# Antibody Fv mutants against Campylobacter phytanoyl-CoA dioxygenase

The target is phytanoyl-CoA dioxygenase from Campylobacter.

Target sequence: MRKIRELLAKSLFRLASTDYQTQYIDNSTIYEYVVPEDLIEEVANFCREAQLDCFKNNFSERELEFANILRNKILNLPNGDIYGTNIWAELKIDAEKFLNILGYQIKDFDYSTIDNIDRNELGK

Starting Fv, with its heavy chain (HC) and light chain (LC) each numbered sequentially: VH: EVTLKESGPALVKPTQTLTLTCTFSGFSLDDRGVILGWIRQPPGKALEWLANIFRGNLKKYNPSLKNRLTISKDTSKNQVVLTMTNMDPVDTATYYCARIYGLRMDVWGQGTMVTVSS VL: DIQMTQSPSSLSASVGDRVTITCLASEDIDNFLAWYQQKPGKAPKLLIYAADNLESGVPSRFSGSGSGTDYTLTISSLQPEDFATYYCQQLGKYPFTFGGGTKVEIK

This is the structural model for those sequences.
Amino acid sequence: MRKIRELLAKSLFRLASTDYQTQYIDNSTIYEYVVPEDLIEEVANFCREAQLDCFKNNFSERELEFANILRNKILNLPNGDIYGTNIWAELKIDAEKFLNILGYQIKDFDYSTIDNIDRNELGK
Amino acid sequence: EVTLKESGPALVKPTQTLTLTCTFSGFSLDDRGVILGWIRQPPGKALEWLANIFRGNLKKYNPSLKNRLTISKDTSKNQVVLTMTNMDPVDTATYYCARIYGLRMDVWGQGTMVTVSS
Amino acid sequence: DIQMTQSPSSLSASVGDRVTITCLASEDIDNFLAWYQQKPGKAPKLLIYAADNLESGVPSRFSGSGSGTDYTLTISSLQPEDFATYYCQQLGKYPFTFGGGTKVEIK
Repeated sequence: MRKIRELLAKSLFRLASTDYQTQYIDNSTIYEYVVPEDLIEEVANFCREAQLDCFKNNFSERELEFANILRNKILNLPNGDIYGTNIWAELKIDAEKFLNILGYQIKDFDYSTIDNIDRNELGK
Repeated sequence: EVTLKESGPALVKPTQTLTLTCTFSGFSLDDRGVILGWIRQPPGKALEWLANIFRGNLKKYNPSLKNRLTISKDTSKNQVVLTMTNMDPVDTATYYCARIYGLRMDVWGQGTMVTVSS
Repeated sequence: DIQMTQSPSSLSASVGDRVTITCLASEDIDNFLAWYQQKPGKAPKLLIYAADNLESGVPSRFSGSGSGTDYTLTISSLQPEDFATYYCQQLGKYPFTFGGGTKVEIK
């Protein structure tokens, strides 16, 4: 099943894309926003899941190696707010590289309808 | 029961830095969809939004005050802190913290009056 | 920044009157508008959110209407406890902005 590849690719797109982050972080609203920490956590989680026996056959050895390297980099990040720092810029570059290795480009994603992690709606 | 309470100095001298703490209970800033904000109201004047803090470290500031404001949190203490530098007599106001949940500022603290005077 | 123009700035009315307060936004705010009641020395209390949704525990004599740039708070039968200042607020776009307030005085 290739669904795990698509989920990882979407998570890498969200971490790599300046336009996505401008819309949903910089220009976010109270009802439609993204928390930067979730972007790195989601990538790390899918990188870990790619290594599981039930999923690893969906990936090449090169892809699994990059997943391990990127996950380890995320796990060793300094504490605190890194959004907009040089550290964040390096993560964006790494995420785009891995996205390309998986066979995707940033332009392949339509972020106007992407499901947002924190979407507030009228409560009932 | 959801509650918020502001605390900090009642009097600040011009040019000093104001530090206000919002202590809350009945929810966590790690809860999805929860945002906490600061609003002020000069005596006899309209309300002015200052800043929001979201889950994680996402923050928004009123651009007219952005260089003077810092918002932070300590989730383990159920506290949000607002720091405002270079206070001036025009900053005399009641300062409120409020929760934003379900597309509205649904719960407000009682407010704390801050006077900026020599 | 979105300017919120609230009118009237003050009014006097009798118990039982219908009171209408308006709020004009300088651009479309897509119904992300709230109404607050504030009594002297107290924090604002939320009445209406998303233009026309009544907050839990708010008396049904309060209602909101409008869309786009034009919004209205209505008190269908004014009560003595409704003496207060009323504010609108837009939450559609940062920075959030408030109207100048409407002081309602009971005769």

All structures and binding effects here come from computation, and none has been measured.

1. If we built LC Y94H, would it beat the starting design, our incumbent, at binding the target? Probably not; they are predicted to be about even. In CDR-L3, tyrosine rests against target S28 and T29, whereas histidine keeps T29 and hydrogen-bonds to the S28 backbone. Trading packing for a polar contact seems to gain nothing, so the incumbent stays.

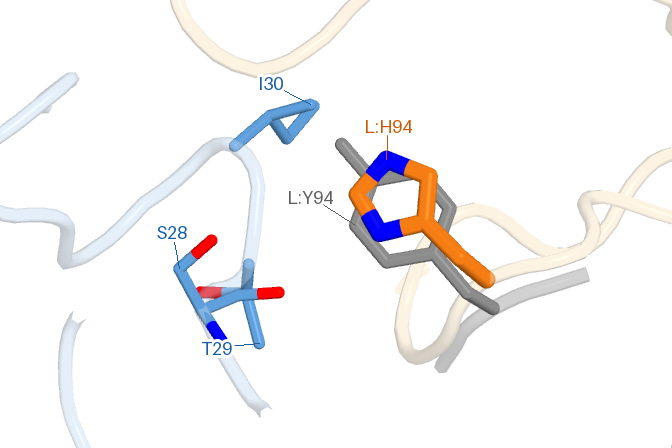
LC Y94H beside target S28, T29 and I30, with the old side chain gray, the new one orange and target residues blue. Each close-up shows one of several predicted models, with close polar atoms joined by dashes; only those that persist from model to model count as bonds in the text.

2. Is HC N57Y/LC Y94H a better binder than the incumbent? No, it is predicted to be poorer, and we set it aside. HC N57, in CDR-H2, hydrogen-bonds to target E37 and lies against D81, but the mutant cannot be placed reliably on the target. Since LC Y94H alone is neutral, suspicion falls on the new tyrosine or on the pairing.

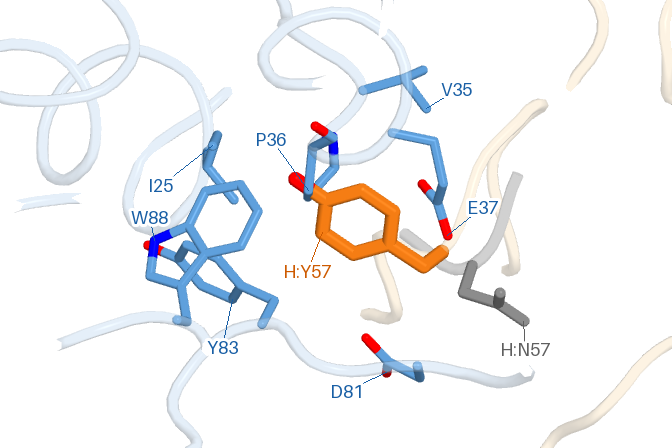
HC N57Y laid onto the incumbent's pose, near target V35, P36, E37 and D81.

3. Does HC I100E gain or lose affinity? It is predicted to lose, so the isoleucine stays. This CDR-H3 residue only grazes target I30, yet glutamate leaves the model without a trustworthy binding arrangement. A plausible reason is the cost of burying a charge beside a hydrophobic side chain.

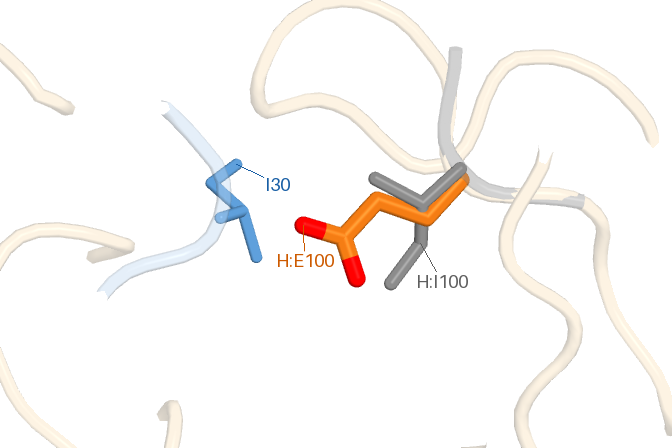
HC I100E laid onto the incumbent's pose, beside target I30.

4. What would HC R55W/LC Y94V do to complex formation? It is predicted to disfavor it, and neither mutation is kept. HC R55 lies against target V35 and forms salt bridges with D38 and D118, which tryptophan cannot make. Valine, meanwhile, offers target S28 and T29 less surface than tyrosine. Either could matter, but the mutant's placement is too uncertain to show its contacts.

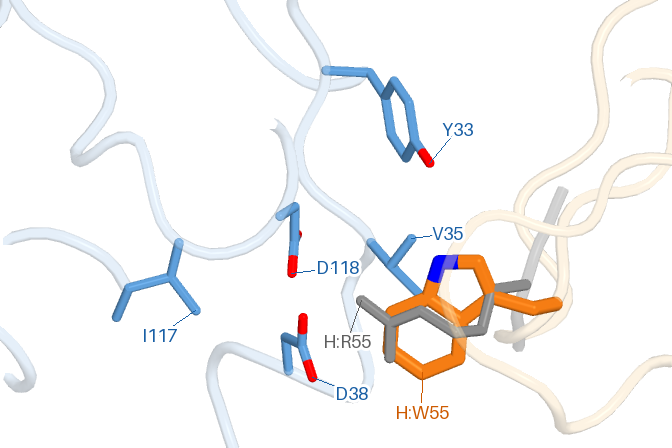
HC R55W with target Y33, V35, D38 and D118.

5. Should HC K60R be a priority when choosing binders to make? Not especially; predicted binding is about the same, and lysine stays. This CDR-H2 lysine hydrogen-bonds to target S28 and the backbone of I25 and D26, while arginine bonds only to the S28 backbone. Retaining a long, positive side chain may be what makes the swap tolerable.

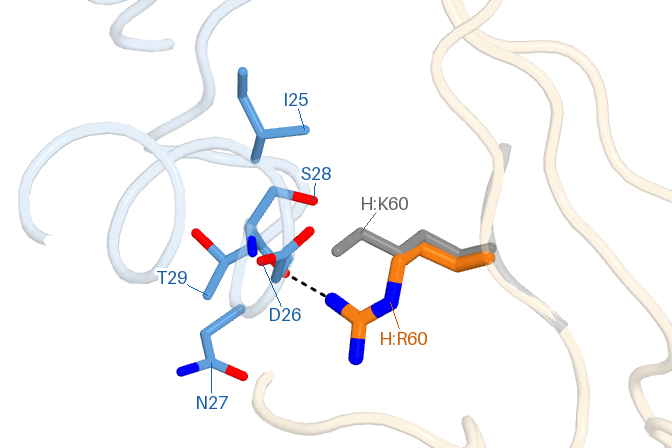
HC K60R beside the target stretch from I25 to T29.

6. Suppose we made HC N57R/LC N53I: would it outdo the incumbent? Probably not; the prediction is roughly a tie, so nothing carries forward. Arginine keeps the backbone hydrogen bond to target E37, loses asparagine's other bond there, and extends the packing to G80. Nearby, HC R32 gains a salt bridge to target D38 while HC R55 loses V35 and D118, so the shifts may cancel. LC position 53, in CDR-L2, makes no lasting contact either way.

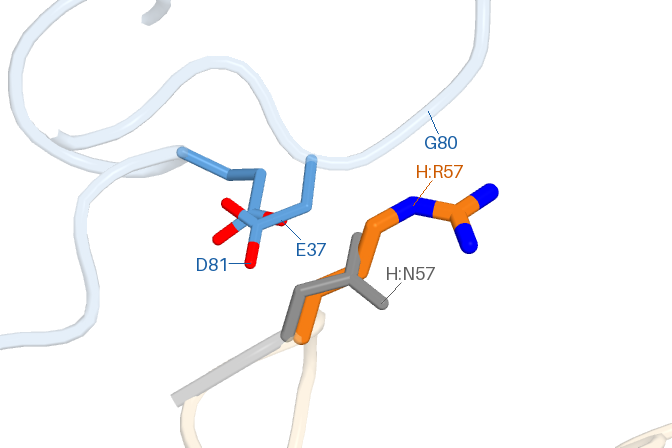
HC N57R with target E37, G80 and D81.

7. How does LC Y94F compare with the incumbent as a binder? It is predicted to be better, and becomes the incumbent. Without the hydroxyl, the ring's contacts shift from target S28 and T29 to T29 and I30. A wholly nonpolar ring probably suits I30, which is already surrounded by hydrophobic binder residues.

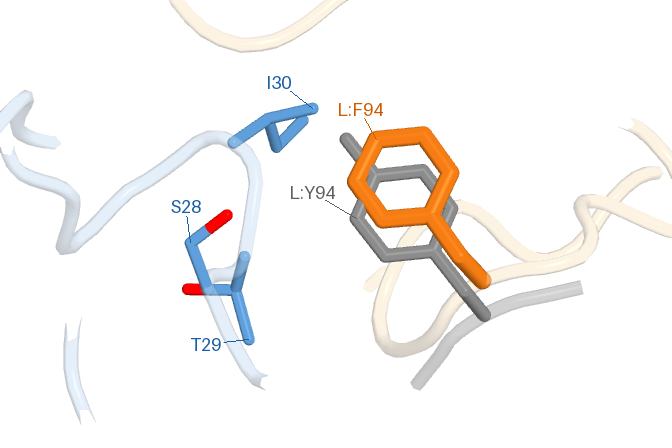
LC Y94F with target S28, T29 and I30.

8. What happens to affinity with LC Y49F/LC F94L? It is expected to fall, so the incumbent stands. Framework residue LC Y49 only brushes target G123, whereas LC F94 sits against T29 and I30. No dependable complex emerges for the mutant. Losing the ring at 94 is the likelier cause, although the mutations are not tested separately.

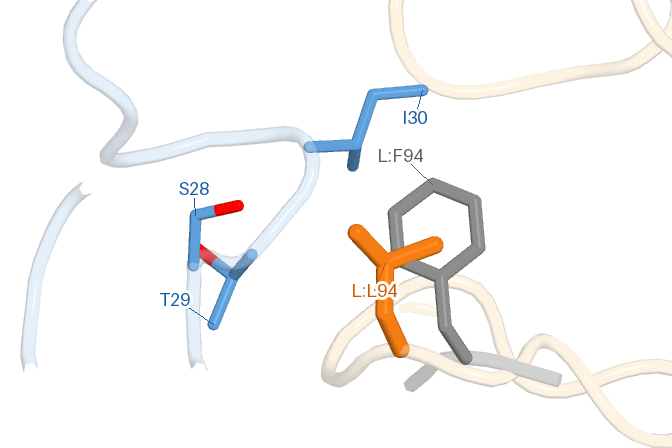
LC F94L with target S28, T29 and I30.

9. How would HC N57Y/LC F32I affect complex formation? It is predicted to favor it, and both mutations join the incumbent. Tyrosine preserves the backbone hydrogen bond to target E37 and lies against G80 and D81. In CDR-L1, isoleucine touches target Y31 as phenylalanine does. We cannot credit either alone, but notice that HC N57Y also appears in the poorer second mutant: its companions seem to matter.

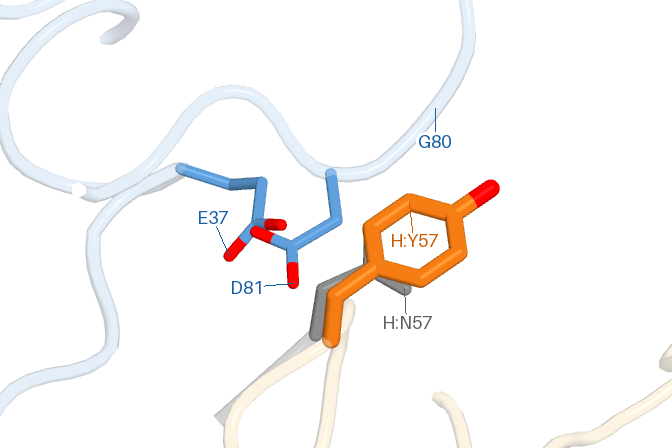
HC N57Y with target E37, G80 and D81.

10. Would you put LC F94Y high on the list to make? You should not; predicted binding falls sharply, and phenylalanine stays. Its ring now contacts target S28, T29 and I30, and restoring the hydroxyl leaves no convincing bound arrangement. The starting design accommodates this same tyrosine, so the mutations at HC 57 and LC 32 may have made the site less forgiving.

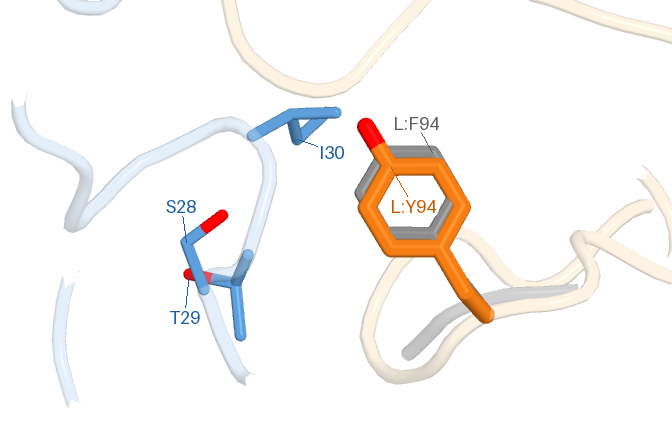
LC F94Y laid onto the incumbent's pose, near target S28, T29 and I30.

11. If HC K59N were built, would it bind better than the incumbent? Probably not; it is predicted to fall short and is dropped. Neither residue at this CDR-H2 position steadily touches the target, although neighboring HC L58 loses contact with target V35. Direct contacts do not explain the result, and an effect on loop shape or charge is only a guess.

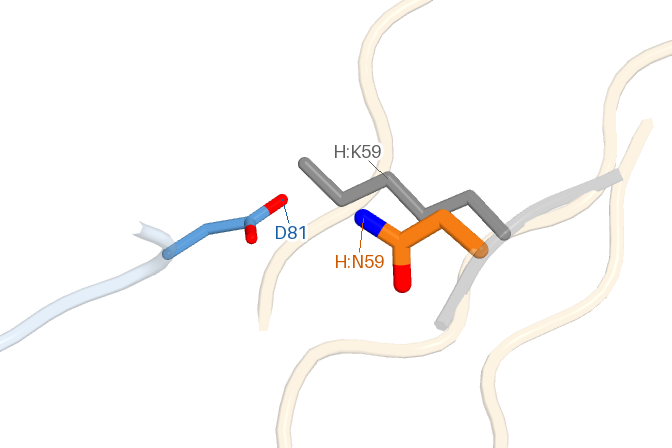
HC K59N with target D81.

12. Which is the better binder, LC G92H/LC F96L or the incumbent? The prediction favors the mutant, which takes over. Glycine scarcely reaches target T29 and Y31, whereas histidine hydrogen-bonds to Y31. Leucine keeps phenylalanine's contact with target I30, and HC Y57 gains packing against E37. The new hydrogen bond is an attractive explanation, but these CDR-L3 mutations arrive together and either could contribute.

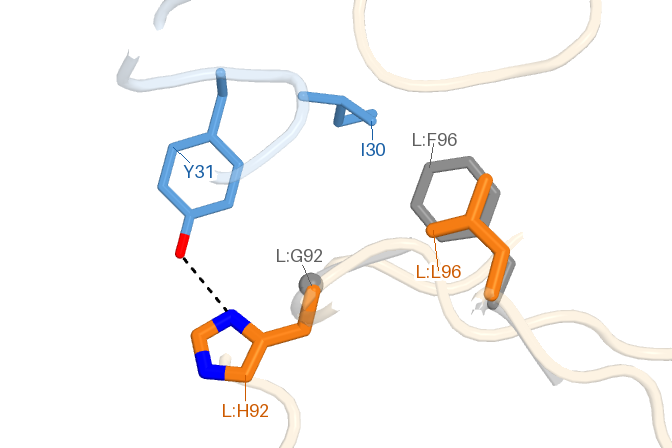
LC G92H/LC F96L with target I30 and Y31.

13. Does affinity rise or fall with HC V34W/HC R55N? It is predicted to fall steeply, and the incumbent remains. Asparagine gives up the salt bridges to target D38 and D118 and merely skims V35 and E37. In CDR-H1, valine's faint touch on target Y33 gives way to no stable contact. Target I30 also loses LC L96 and gains HC L103. The lost salt bridges are the likeliest cause, consistent with the fourth mutant, though neither isolates HC 55.

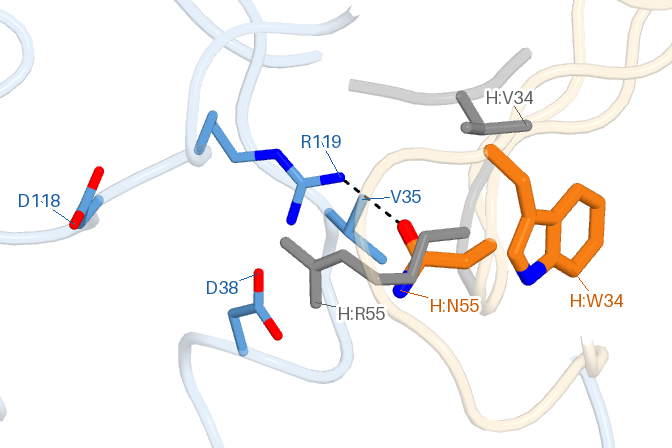
HC V34W/HC R55N with target V35, D38, D118 and R119.

14. What do you expect HC K60Q/LC H92W to do to complex formation? It is predicted to disfavor it strongly, so neither mutation is kept. Glutamine holds on to target S28 but loses lysine's hydrogen bonds to the I25 and D26 backbone. Tryptophan replaces histidine's bond to target Y31 with packing and a backbone hydrogen bond. The missing charge, the added bulk or both could be responsible.

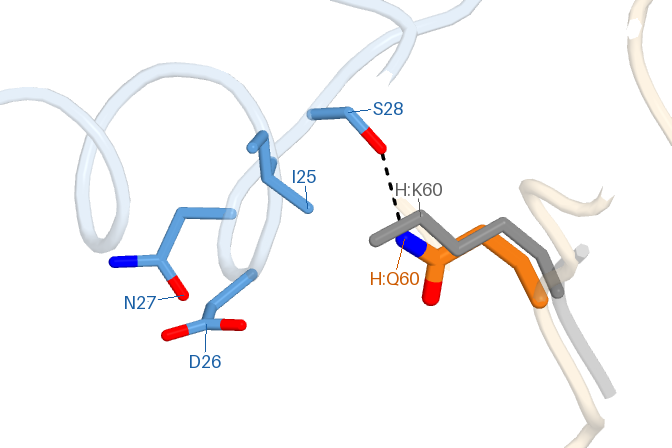
HC K60Q with target I25, D26, N27 and S28.

The best design overall is the twelfth mutant, carrying HC N57Y and LC F32I/G92H/Y94F/F96L. It is predicted to bind far better than the start, with a confidently modelled interface.

Final sequence: VH: EVTLKESGPALVKPTQTLTLTCTFSGFSLDDRGVILGWIRQPPGKALEWLANIFRGYLKKYNPSLKNRLTISKDTSKNQVVLTMTNMDPVDTATYYCARIYGLRMDVWGQGTMVTVSS VL: DIQMTQSPSSLSASVGDRVTITCLASEDIDNILAWYQQKPGKAPKLLIYAADNLESGVPSRFSGSGSGTDYTLTISSLQPEDFATYYCQQLHKFPLTFGGGTKVEIK

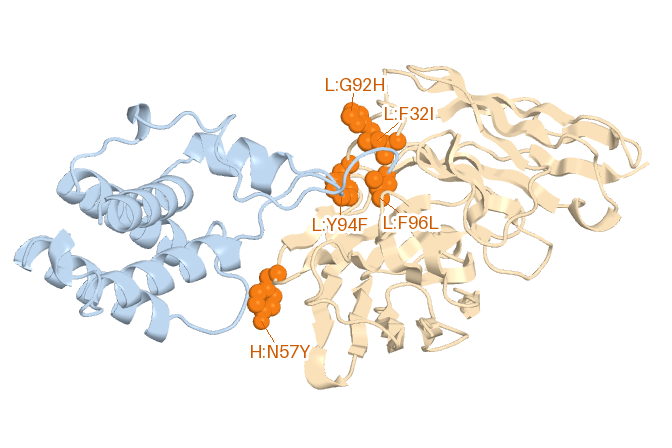
The whole final complex, with the target pale blue, the binder pale orange and side chains that differ from the start as orange spheres.

So what does this target want from a binder? The predictions favor a nonpolar surround for target I30, supplied by HC I35 and I100 and LC L91, F94 and L96. Phenylalanine at LC 94 is the best-supported single choice. They also favor hydrophobic cover for target Y31 from HC L103 and LC I32, with a hydrogen bond from LC H92, while HC F54 and L58, never varied, cover target Y33.

On the polar side, the favored design sets HC R55 against target D38 and D118, HC R32 against D118, and a positive side chain at HC 60 beside target I25 to S28. HC Y57 spans target E37, G80 and D81, though its support, like that for LC I32, H92 and L96, comes only from paired mutations. The predictions argue against glutamate at HC 100, asparagine at HC 59 and restoring the hydroxyl at LC 94. Less certainly, they discourage an aliphatic residue at LC 94, tryptophan at LC 92 or HC 34, and removing the positive charge at HC 55 or 60.